Client: The target is a DUF3800 domain-containing protein from Bifidobacteriaceae: MLKAYIDESYTLPSVRGARGIYYVGSLLVDEQQDEYINRELSALRENVHRKFGIPQDAEFHGHCMFHYKDDWECMYGLHKQTHGIYKAAMRILADSGGILTFRGIRIEQGNEEYQWKVREAHGLALQHCLDRINFIGESLQEDILIIADKVEDAAAQEGRIRYIQENASHEEYEKRALANILFPFHWEDSREFVGLQMVDMALFISARAASAEAKGNDKSQGDKAVLATANIIKSNIRNSGVVFAEKQKITNEIF

The starting nanobody, numbered sequentially, is: QVQLVESGGRLVQTGGSLRLSCAASGDIKSIVRVGWFRQAPGKEREFVAAINRINGRTYYADSVAGRFTISRDNAKNTVALQMNSLKPEDTAIYYCAAFGNSWDDDGGDYWGQGTQVTVSS

Here is the predicted structure of the unmutated complex.
Amino acid sequence: MLKAYIDESYTLPSVRGARGIYYVGSLLVDEQQDEYINRELSALRENVHRKFGIPQDAEFHGHCMFHYKDDWECMYGLHKQTHGIYKAAMRILADSGGILTFRGIRIEQGNEEYQWKVREAHGLALQHCLDRINFIGESLQEDILIIADKVEDAAAQEGRIRYIQENASHEEYEKRALANILFPFHWEDSREFVGLQMVDMALFISARAASAEAKGNDKSQGDKAVLATANIIKSNIRNSGVVFAEKQKITNEIF
Amino acid sequence: QVQLVESGGRLVQTGGSLRLSCAASGDIKSIVRVGWFRQAPGKEREFVAAINRINGRTYYADSVAGRFTISRDNAKNTVALQMNSLKPEDTAIYYCAAFGNSWDDDGGDYWGQGTQVTVSS
């Protein structure tokens, strides 16, 4: 049996009328890989506590580490050191051999339906992500236990996926039976699950790397560090892509 | 280009007090955090206390919270560690360290030579 740790990331463009991408990410692991990431992150946690005084129960969280929030406030202004911790966590993920799958839905700018399409983008991104990891489970003849970060609309999200599994139609090519996906989903606190922390960090850094890459020759030292860190996990990324929410047509966009 | 010199380490008895001082010189404008670390024989170096020079906040390891106080002398570019209620397990070499905001892999970390603190029963 496999575990898939699921996280979401939504990035609005800073430019007025610009479009963003709604991401869902998965970290797919077997039992040995899951044990490896738990053991190695526990050791990293002890090391950073000894070196920096970061709380031993600190949540490894991309946004908080990048912006020095909550458990990471004590690292304020220590860019190199905090980024070094981020790199170490991503090296643990990479060495585990876990499979990362990211699915993004591009939201068109200037559309009156912008808010409505954000809700659809979430459900669609989740469906596409589960479809891609279901293919891996089918190929390995393994069922997949879903462990996802708690969200307010968890029951609605799970219900939509269960409906798709029960009601697959030939008219909707992107709808899959999701036969290897186990129900119910386990909606958990990311503070309690290393796998949820790992997928959060992987998704966050990959999204930031895409933004940094788009800058061309105007990259800062921080941008270069982000790109180097995202490169650590690049070989773990499989079956990833971005599609337009307006059209249910899949286009491949490699991280 | 930052030099750190610790002073004040000596032998004290259990329950005693000791004040360590760390004088910084050189290009100190880039320094973000100054802290104290300690290494007991056979153990890894561990965090004790730190002060952030940007926002003035202080941070302490759980093992020393409430007993140790880190402070900054703005006029002298020194950082002090007041150590009260000392225990035998506080016996270690105490290092002053300074951390900058450099983006290179090795830059921005500066260490003193250490000062020995010994707490006897």
């Amino acid at each position: 049996m496999l575990k898939a740790y699921i996280d979401e990331s939504y990035t609005l463009p800073s430019v007025r009328g610009a479009r963003g991408i709604y991401y869902v990410g998965s970290l797919l692991v077997d039992e040995q890989q899951d044990e490896y990431i738990n053991r190695e992150l526990s050791a990293l946690r002890e090391n950073v506590h000894r070196k920096f005084g970061i709380p031993q129960d600190a949540e490894f969280h991309g946004h908080c580490m990048f912006h020095y929030k909550d458990d990471w406030e004590c690292m304020y202004g220590l860019h190199k050191q905090t980024h070094g911790i981020y790199k170490a966590a991503m090296r643990i993920l990479a060495d585990s051999g876990g499979i990362l799958t990211f699915r993004g839905i591009r939201i068109e700018q200037g559309n009156e339906e912008y808010q409505w399409k954000v809700r659809e983008a979430h459900g669609l991104a989740l469906q596409h992500c589960l479809d891609r990891i279901n293919f891996i489970g089918e190929s390995l003849q393994e069922d997949i236990l879903i462990i996802a970060d708690k969200v307010e609309d968890a029951a609605a999200q799970e219900g939509r996926i269960r409906y798709i599994q029960e009601n697959a139609s030939h008219e909707e090519y992107e709808k899959r039976a999701l036969a290897n996906i186990l129900f119910p989903f386990h909606w958990e606190d990311s503070r309690e699950f290393v796998g949820l922390q790992m997928v959060d960090m992987a998704l966050f850094i990959s999204a930031r790397a895409a933004s940094a890459e788009a800058k061309g020759n105007d990259k800062s030292q921080g941008d270069k560090a982000v790109l180097a860190t995202a490169n650590i996990i690049k070989s773990n990324i499989r079956n990833s892509g971005v599609v337009f929410a307006e059209k249910q047509k899949i286009t491949n966009e490699i991280f | 280009q930052v030099q750190l010199v610790e002073s004040g380490g000596r032998l004290v008895q259990t329950g005693g007090s000791l004040r360590l001082s760390c004088a910084a010189s050189g290009d100190i404008k880039s320094i973000v955090r100054v802290g104290w670390f300690r290494q007991a024989p056979g153990k890894e170096r561990e965090f004790v206390a730190a002060i952030n020079r940007i926002n003035g906040r202080t941070y302490y390891a759980d093992s020393v919270a409430g007993r140790f106080t880190i402070s900054r002398d703005n006029a002298k570019n020194t950082v002090a560690l007041q150590m009260n209620s000392l225990k035998p397990e506080d016996t270690a070499i105490y290092y002053c360290a300074a951390f900058g905001n450099s983006w290179d892999d090795d830059g921005g970390d500066y260490w003193g030579q250490g000062t020995q603190v010994t707490v006897s029963s």

Consultant: Every structure and binding verdict here is predicted rather than measured.

Client: In the binder's CDR2, N52 hydrogen-bonds to the target's Y76 backbone, while Y59 bonds to target E73 and lies against C74. Which binds more tightly, the starting design or a variant with N52->F and Y59->Q?

Consultant: The starting design is predicted to, by far, and remains the incumbent. The variant has no reliable placement. Phenylalanine cannot make the asparagine's hydrogen bond, but either change could be responsible.

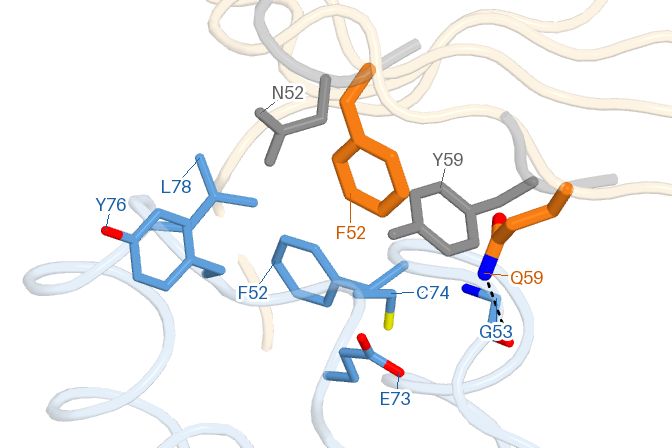
N52->F and Y59->Q near target E73, C74 and Y76, with old side chains gray, new ones orange and target residues blue. In every panel, a dashed line is a polar contact in that particular model; the text goes by what most predictions agree on, which may be fewer bonds.

Client: Binder R33, in CDR1, bonds to the target's F52 and C74 backbones and touches L78. G107, in CDR3, grazes target K80. How would R33->Y with G107->V affect the interaction?

Consultant: They are predicted to weaken it greatly. No dependable complex emerges. Losing arginine's backbone bonds may matter, though this pair cannot establish that.

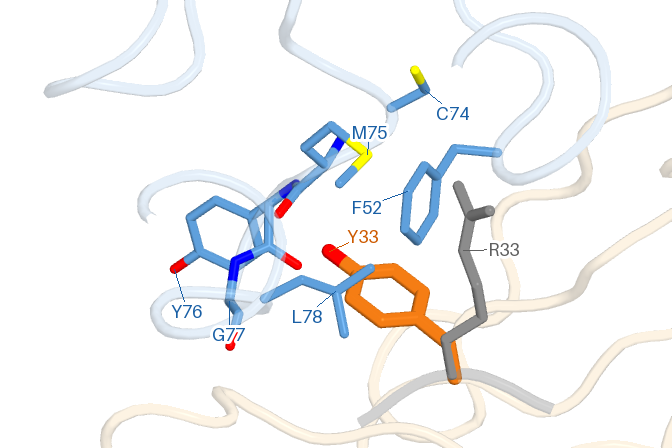
R33->Y, overlaid on the incumbent's pose, near target F52, C74 and L78.

Client: Binder D104, like G107, only brushes target K80. Do D104->E and G107->Q damage the interface?

Consultant: No, binding likely holds, and the incumbent stays. E104 gains a backbone hydrogen bond to K80 as binder D105 loses one, perhaps an even trade. Q107 finds no lasting contact.

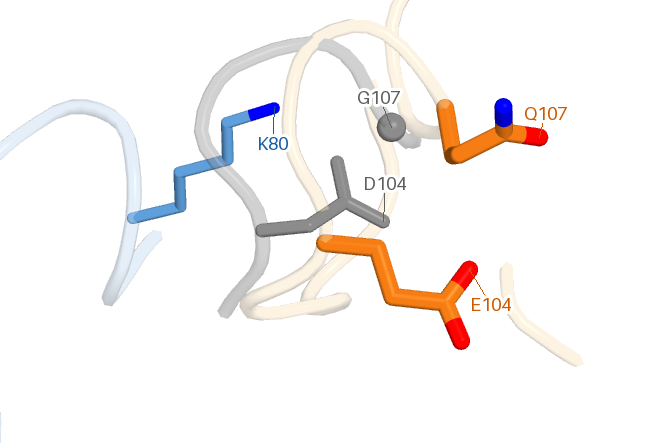
D104->E and G107->Q beside target K80.

Client: Is R33->Y worthwhile alone, replacing that arginine against target F52, C74 and L78?

Consultant: Probably not; predicted binding falls sharply, with no trustworthy placement. In this background the change suffices to disrupt the complex, possibly because a rigid ring fits poorly where arginine could bend.

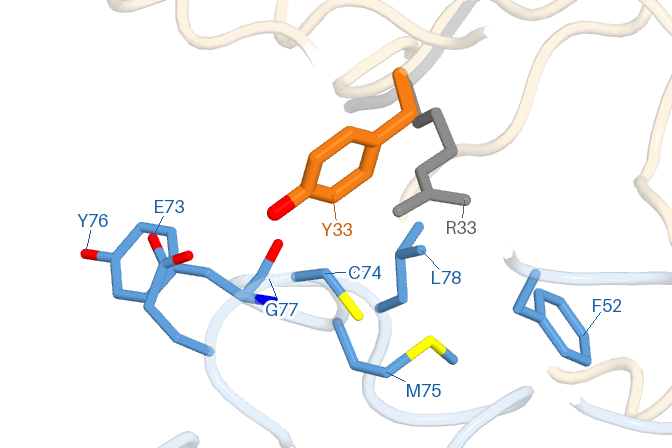
R33->Y, overlaid on the incumbent's pose, beside target F52, C74 and L78.

Client: Binder N52 holds the target's Y76 backbone, and R57 forms a salt bridge with target E73. Are N52->R and R57->L together neutral?

Consultant: No, they are predicted to be very detrimental, leaving the binding position uncertain. Leucine cannot pair with E73, and arginine may be too long at 52. Their effects cannot be separated.

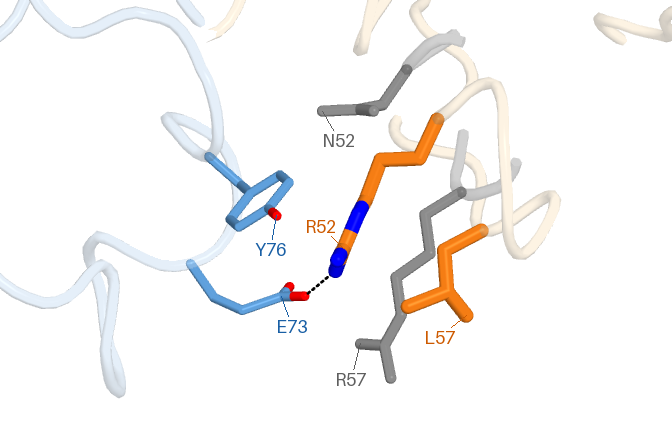
N52->R and R57->L near target E73 and Y76.

Client: Does Y59->L enhance binding? That binder tyrosine bonds to target E73 and rests on E73 and C74.

Consultant: Yes, predicted binding improves, making this the incumbent. L59 gives up the hydrogen bond and nestles against target G53 and C74. A compact hydrophobic side chain apparently suits that surface better.

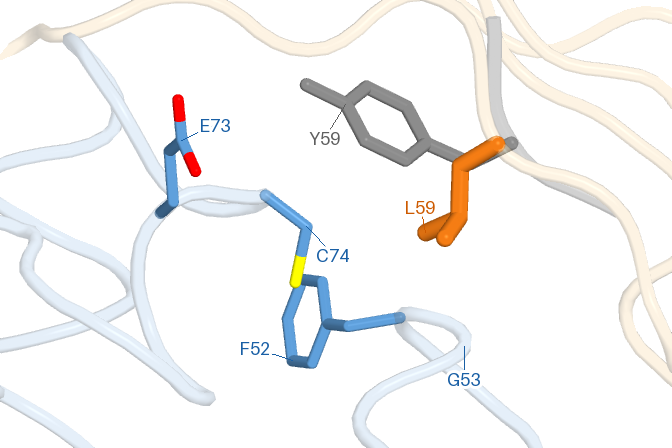
Y59->L among target G53, E73 and C74.

Client: Binder R33 still grips the target's F52 and C74 backbones, R57 pairs with E73, and CDR3's D109 skims target K51 and Q81. Which binds more tightly, the incumbent or a variant with R33->Y, R57->K and D109->E?

Consultant: The variant is predicted to, and all three changes carry forward. Y33 bonds to the F52 backbone and lies against F52, C74 and L78. K57 keeps the salt bridge, while the longer E109 forms one with K51. Binder N52 and N55 gain bonds to the target's C74 and E73 backbones, respectively, though binder F47 loses its backbone bond to target R50.

No single change can take the credit. Y33 failed earlier alongside Y59, and both touch C74, so the smaller L59 may have made room.

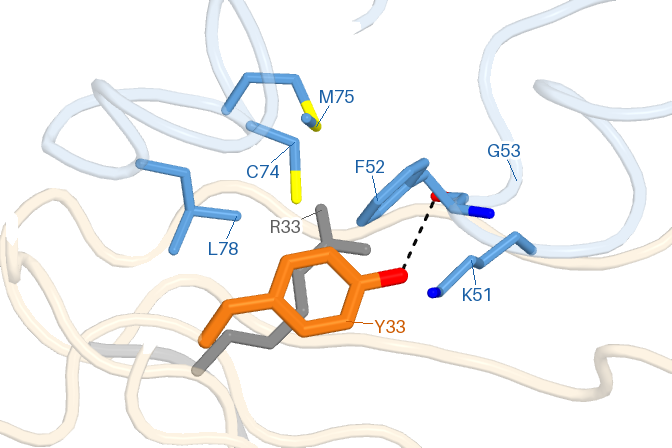
R33->Y among target F52, C74 and L78.

Client: Binder Y33 and N55 now bond to the target's F52 and E73 backbones, and L59 touches target G53, I54 and C74. What would Y33->F, N55->K and L59->I do?

Consultant: They would weaken predicted binding greatly. F33 lacks the hydroxyl and loses both the F52 bond and the C74 contact. K55 trades its bond for contact with target Y76, and I59 misses I54. The lost backbone bonds are plausible causes, but none is isolated.

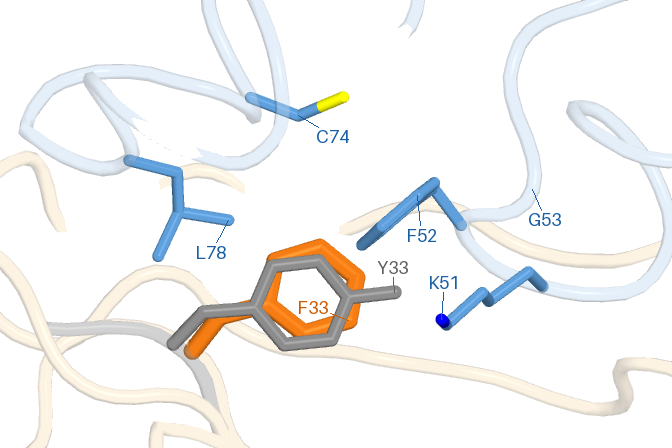
Y33->F near target F52, C74 and L78.

Client: In the binder's CDR3, S102 and D105 hardly reach target K80. Do S102->W and D105->W harm the interface?

Consultant: Yes, binding likely suffers badly, and no convincing complex forms. Two large rings may crowd the loop, and a negative charge near K80 disappears.

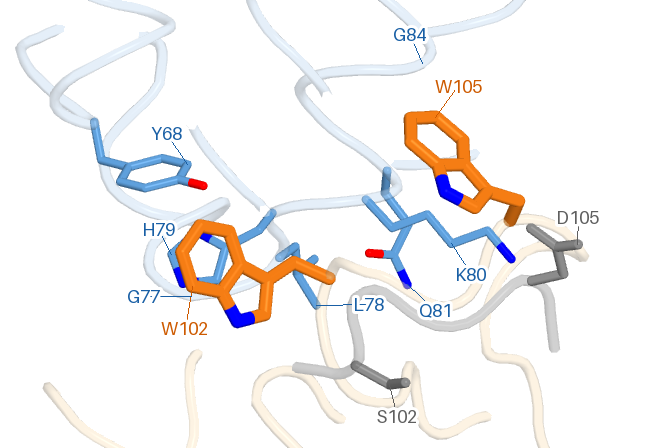
S102->W and D105->W, overlaid on the incumbent's pose, near target H79, K80 and Q81.

Client: Binder Y33 bonds to the target's F52 backbone and contacts F52, C74 and L78. Is Y33->L worth making?

Consultant: Probably not; a large drop is predicted. L33 retains only L78. Hydrophobicity alone seems insufficient without tyrosine's reach and hydrogen bond.

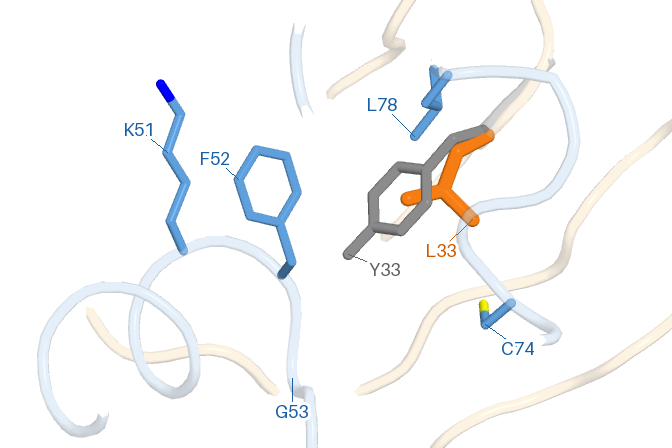
Y33->L near target F52, C74 and L78.

Client: Like Y33, binder F99 in CDR3 leans on target F52 and L78. Is Y33->K with F99->W neutral?

Consultant: No, it looks strongly detrimental in the prediction. K33 keeps the F52 backbone bond and L78 contact but no longer presses against F52 or C74. W99 touches the same residues as before, while binder N52 and L59 lose some packing. The hydrogen bond alone may be insufficient at 33, although tryptophan's bulk could also be responsible.

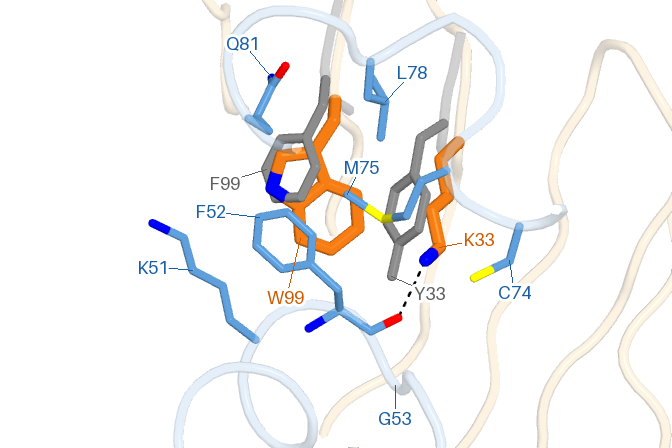
Y33->K and F99->W around target F52 and L78.

Client: Binder N52 bonds to the target's C74 and Y76 backbones, and L59 covers target G53, I54 and C74. Do N52->W and L59->T enhance binding?

Consultant: No, predicted binding is much diminished, with no settled placement. Tryptophan may not fit, and threonine offers less hydrophobic surface. Every larger replacement at 52 has fared badly, though always with a second change.

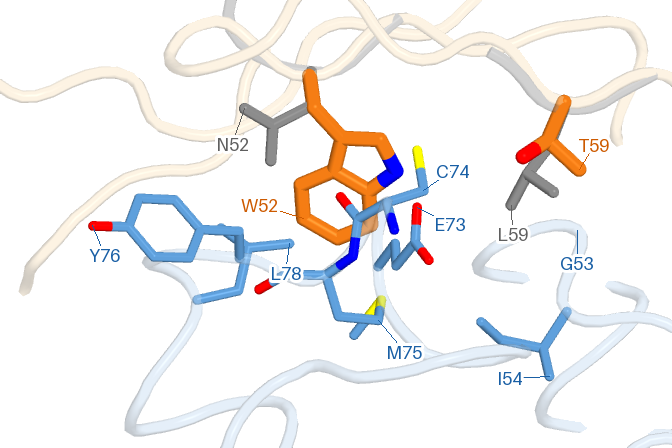
N52->W and L59->T, overlaid on the incumbent's pose, near target G53, C74 and Y76.

Client: Binder L59 meets that same patch, while G107 has no stable partner. Which binds more tightly, the incumbent or L59->Y with G107->A?

Consultant: The incumbent, by a wide predicted margin. The variant cannot be placed reliably. This again suggests that tyrosines at 33 and 59 compete for space, although alanine could also disturb CDR3.

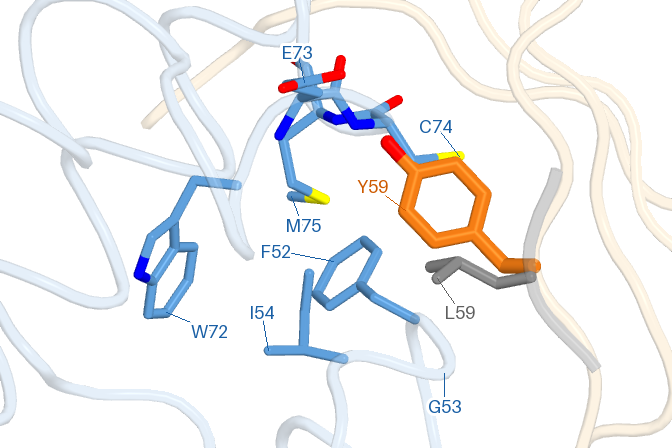
L59->Y, overlaid on the incumbent's pose, near target G53, I54 and C74.

Client: Binder F99 sits against target F52 and L78, and S102 grazes K80. How would F99->Y with S102->N affect binding?

Consultant: They are predicted to strengthen it, and both enter the incumbent. Y99 keeps the ring contacts, also touches target K51 and bonds to its backbone. N102 still only grazes K80, so the added hydroxyl is the likelier explanation, though it is not tested alone.

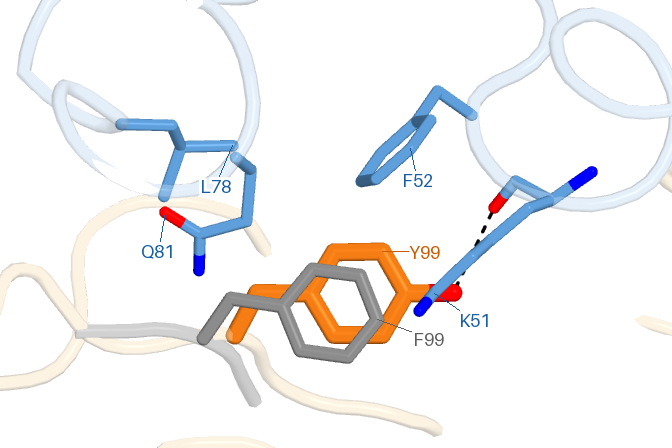
F99->Y among target K51, F52 and L78.

Client: In the binder's CDR2, R53 has no steady partner, N55 bonds to the target's E73 backbone, and L59 contacts target G53, I54 and C74. Do R53->L, N55->R and L59->Y damage the interface?

Consultant: Yes, binding likely suffers, so the incumbent stays. L53 remains unengaged, R55 swaps the bond for contact with target Y76, and Y59 retains only C74. Binder G107 gains a backbone bond to target Q81, but binder V32 and N52 lose some packing. Both tyrosines are accommodated here, so any crowding is not absolute.

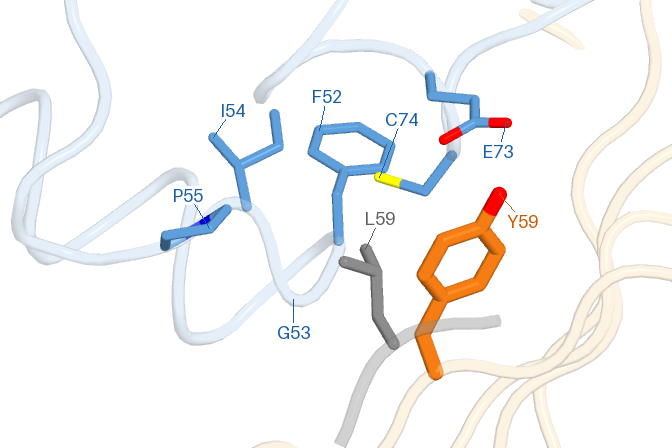
L59->Y near target G53, I54 and C74.

Client: Which design is best overall?

Consultant: The one carrying R33->Y, R57->K, Y59->L, F99->Y, S102->N and D109->E. It has a confidently modelled interface and is predicted to bind far better than the start: QVQLVESGGRLVQTGGSLRLSCAASGDIKSIVYVGWFRQAPGKEREFVAAINRINGKTLYADSVAGRFTISRDNAKNTVALQMNSLKPEDTAIYYCAAYGNNWDDDGGEYWGQGTQVTVSS

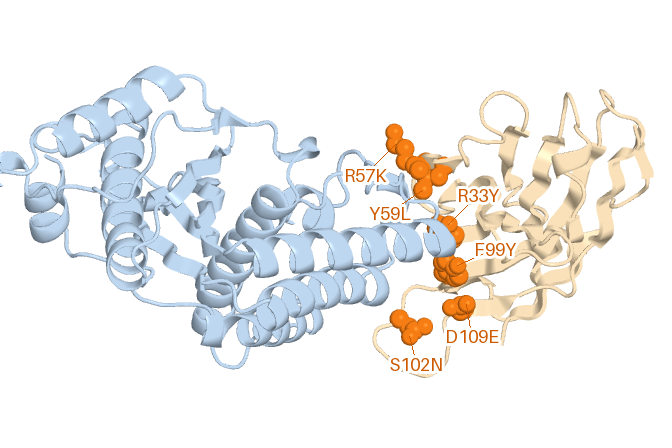
The final complex, with the target pale blue, the binder pale orange and changed side chains as orange spheres.

Client: What does this target want from a binder?

Consultant: The predictions favor rings that cover target F52 and L78 while donating hydrogen bonds to the backbone, as binder Y33 and Y99 do. Y33 appears to depend on its neighbors, probably including the compact, hydrophobic L59. They also favor small polar side chains at binder 52 and 55 for the target's backbone around E73 to Y76, a positive charge at 57 for target E73, and a negative one at 109 for target K51.

Binder W103 against target H79 and H83, E44 paired with target R50, and the V32, F37, F47, I54 and G100 contacts also contribute, but are never varied. The predictions argue against bulk at 52, paired tryptophans at 102 and 105, tyrosines at both 33 and 59, and giving up either the ring or the hydroxyl of Y33.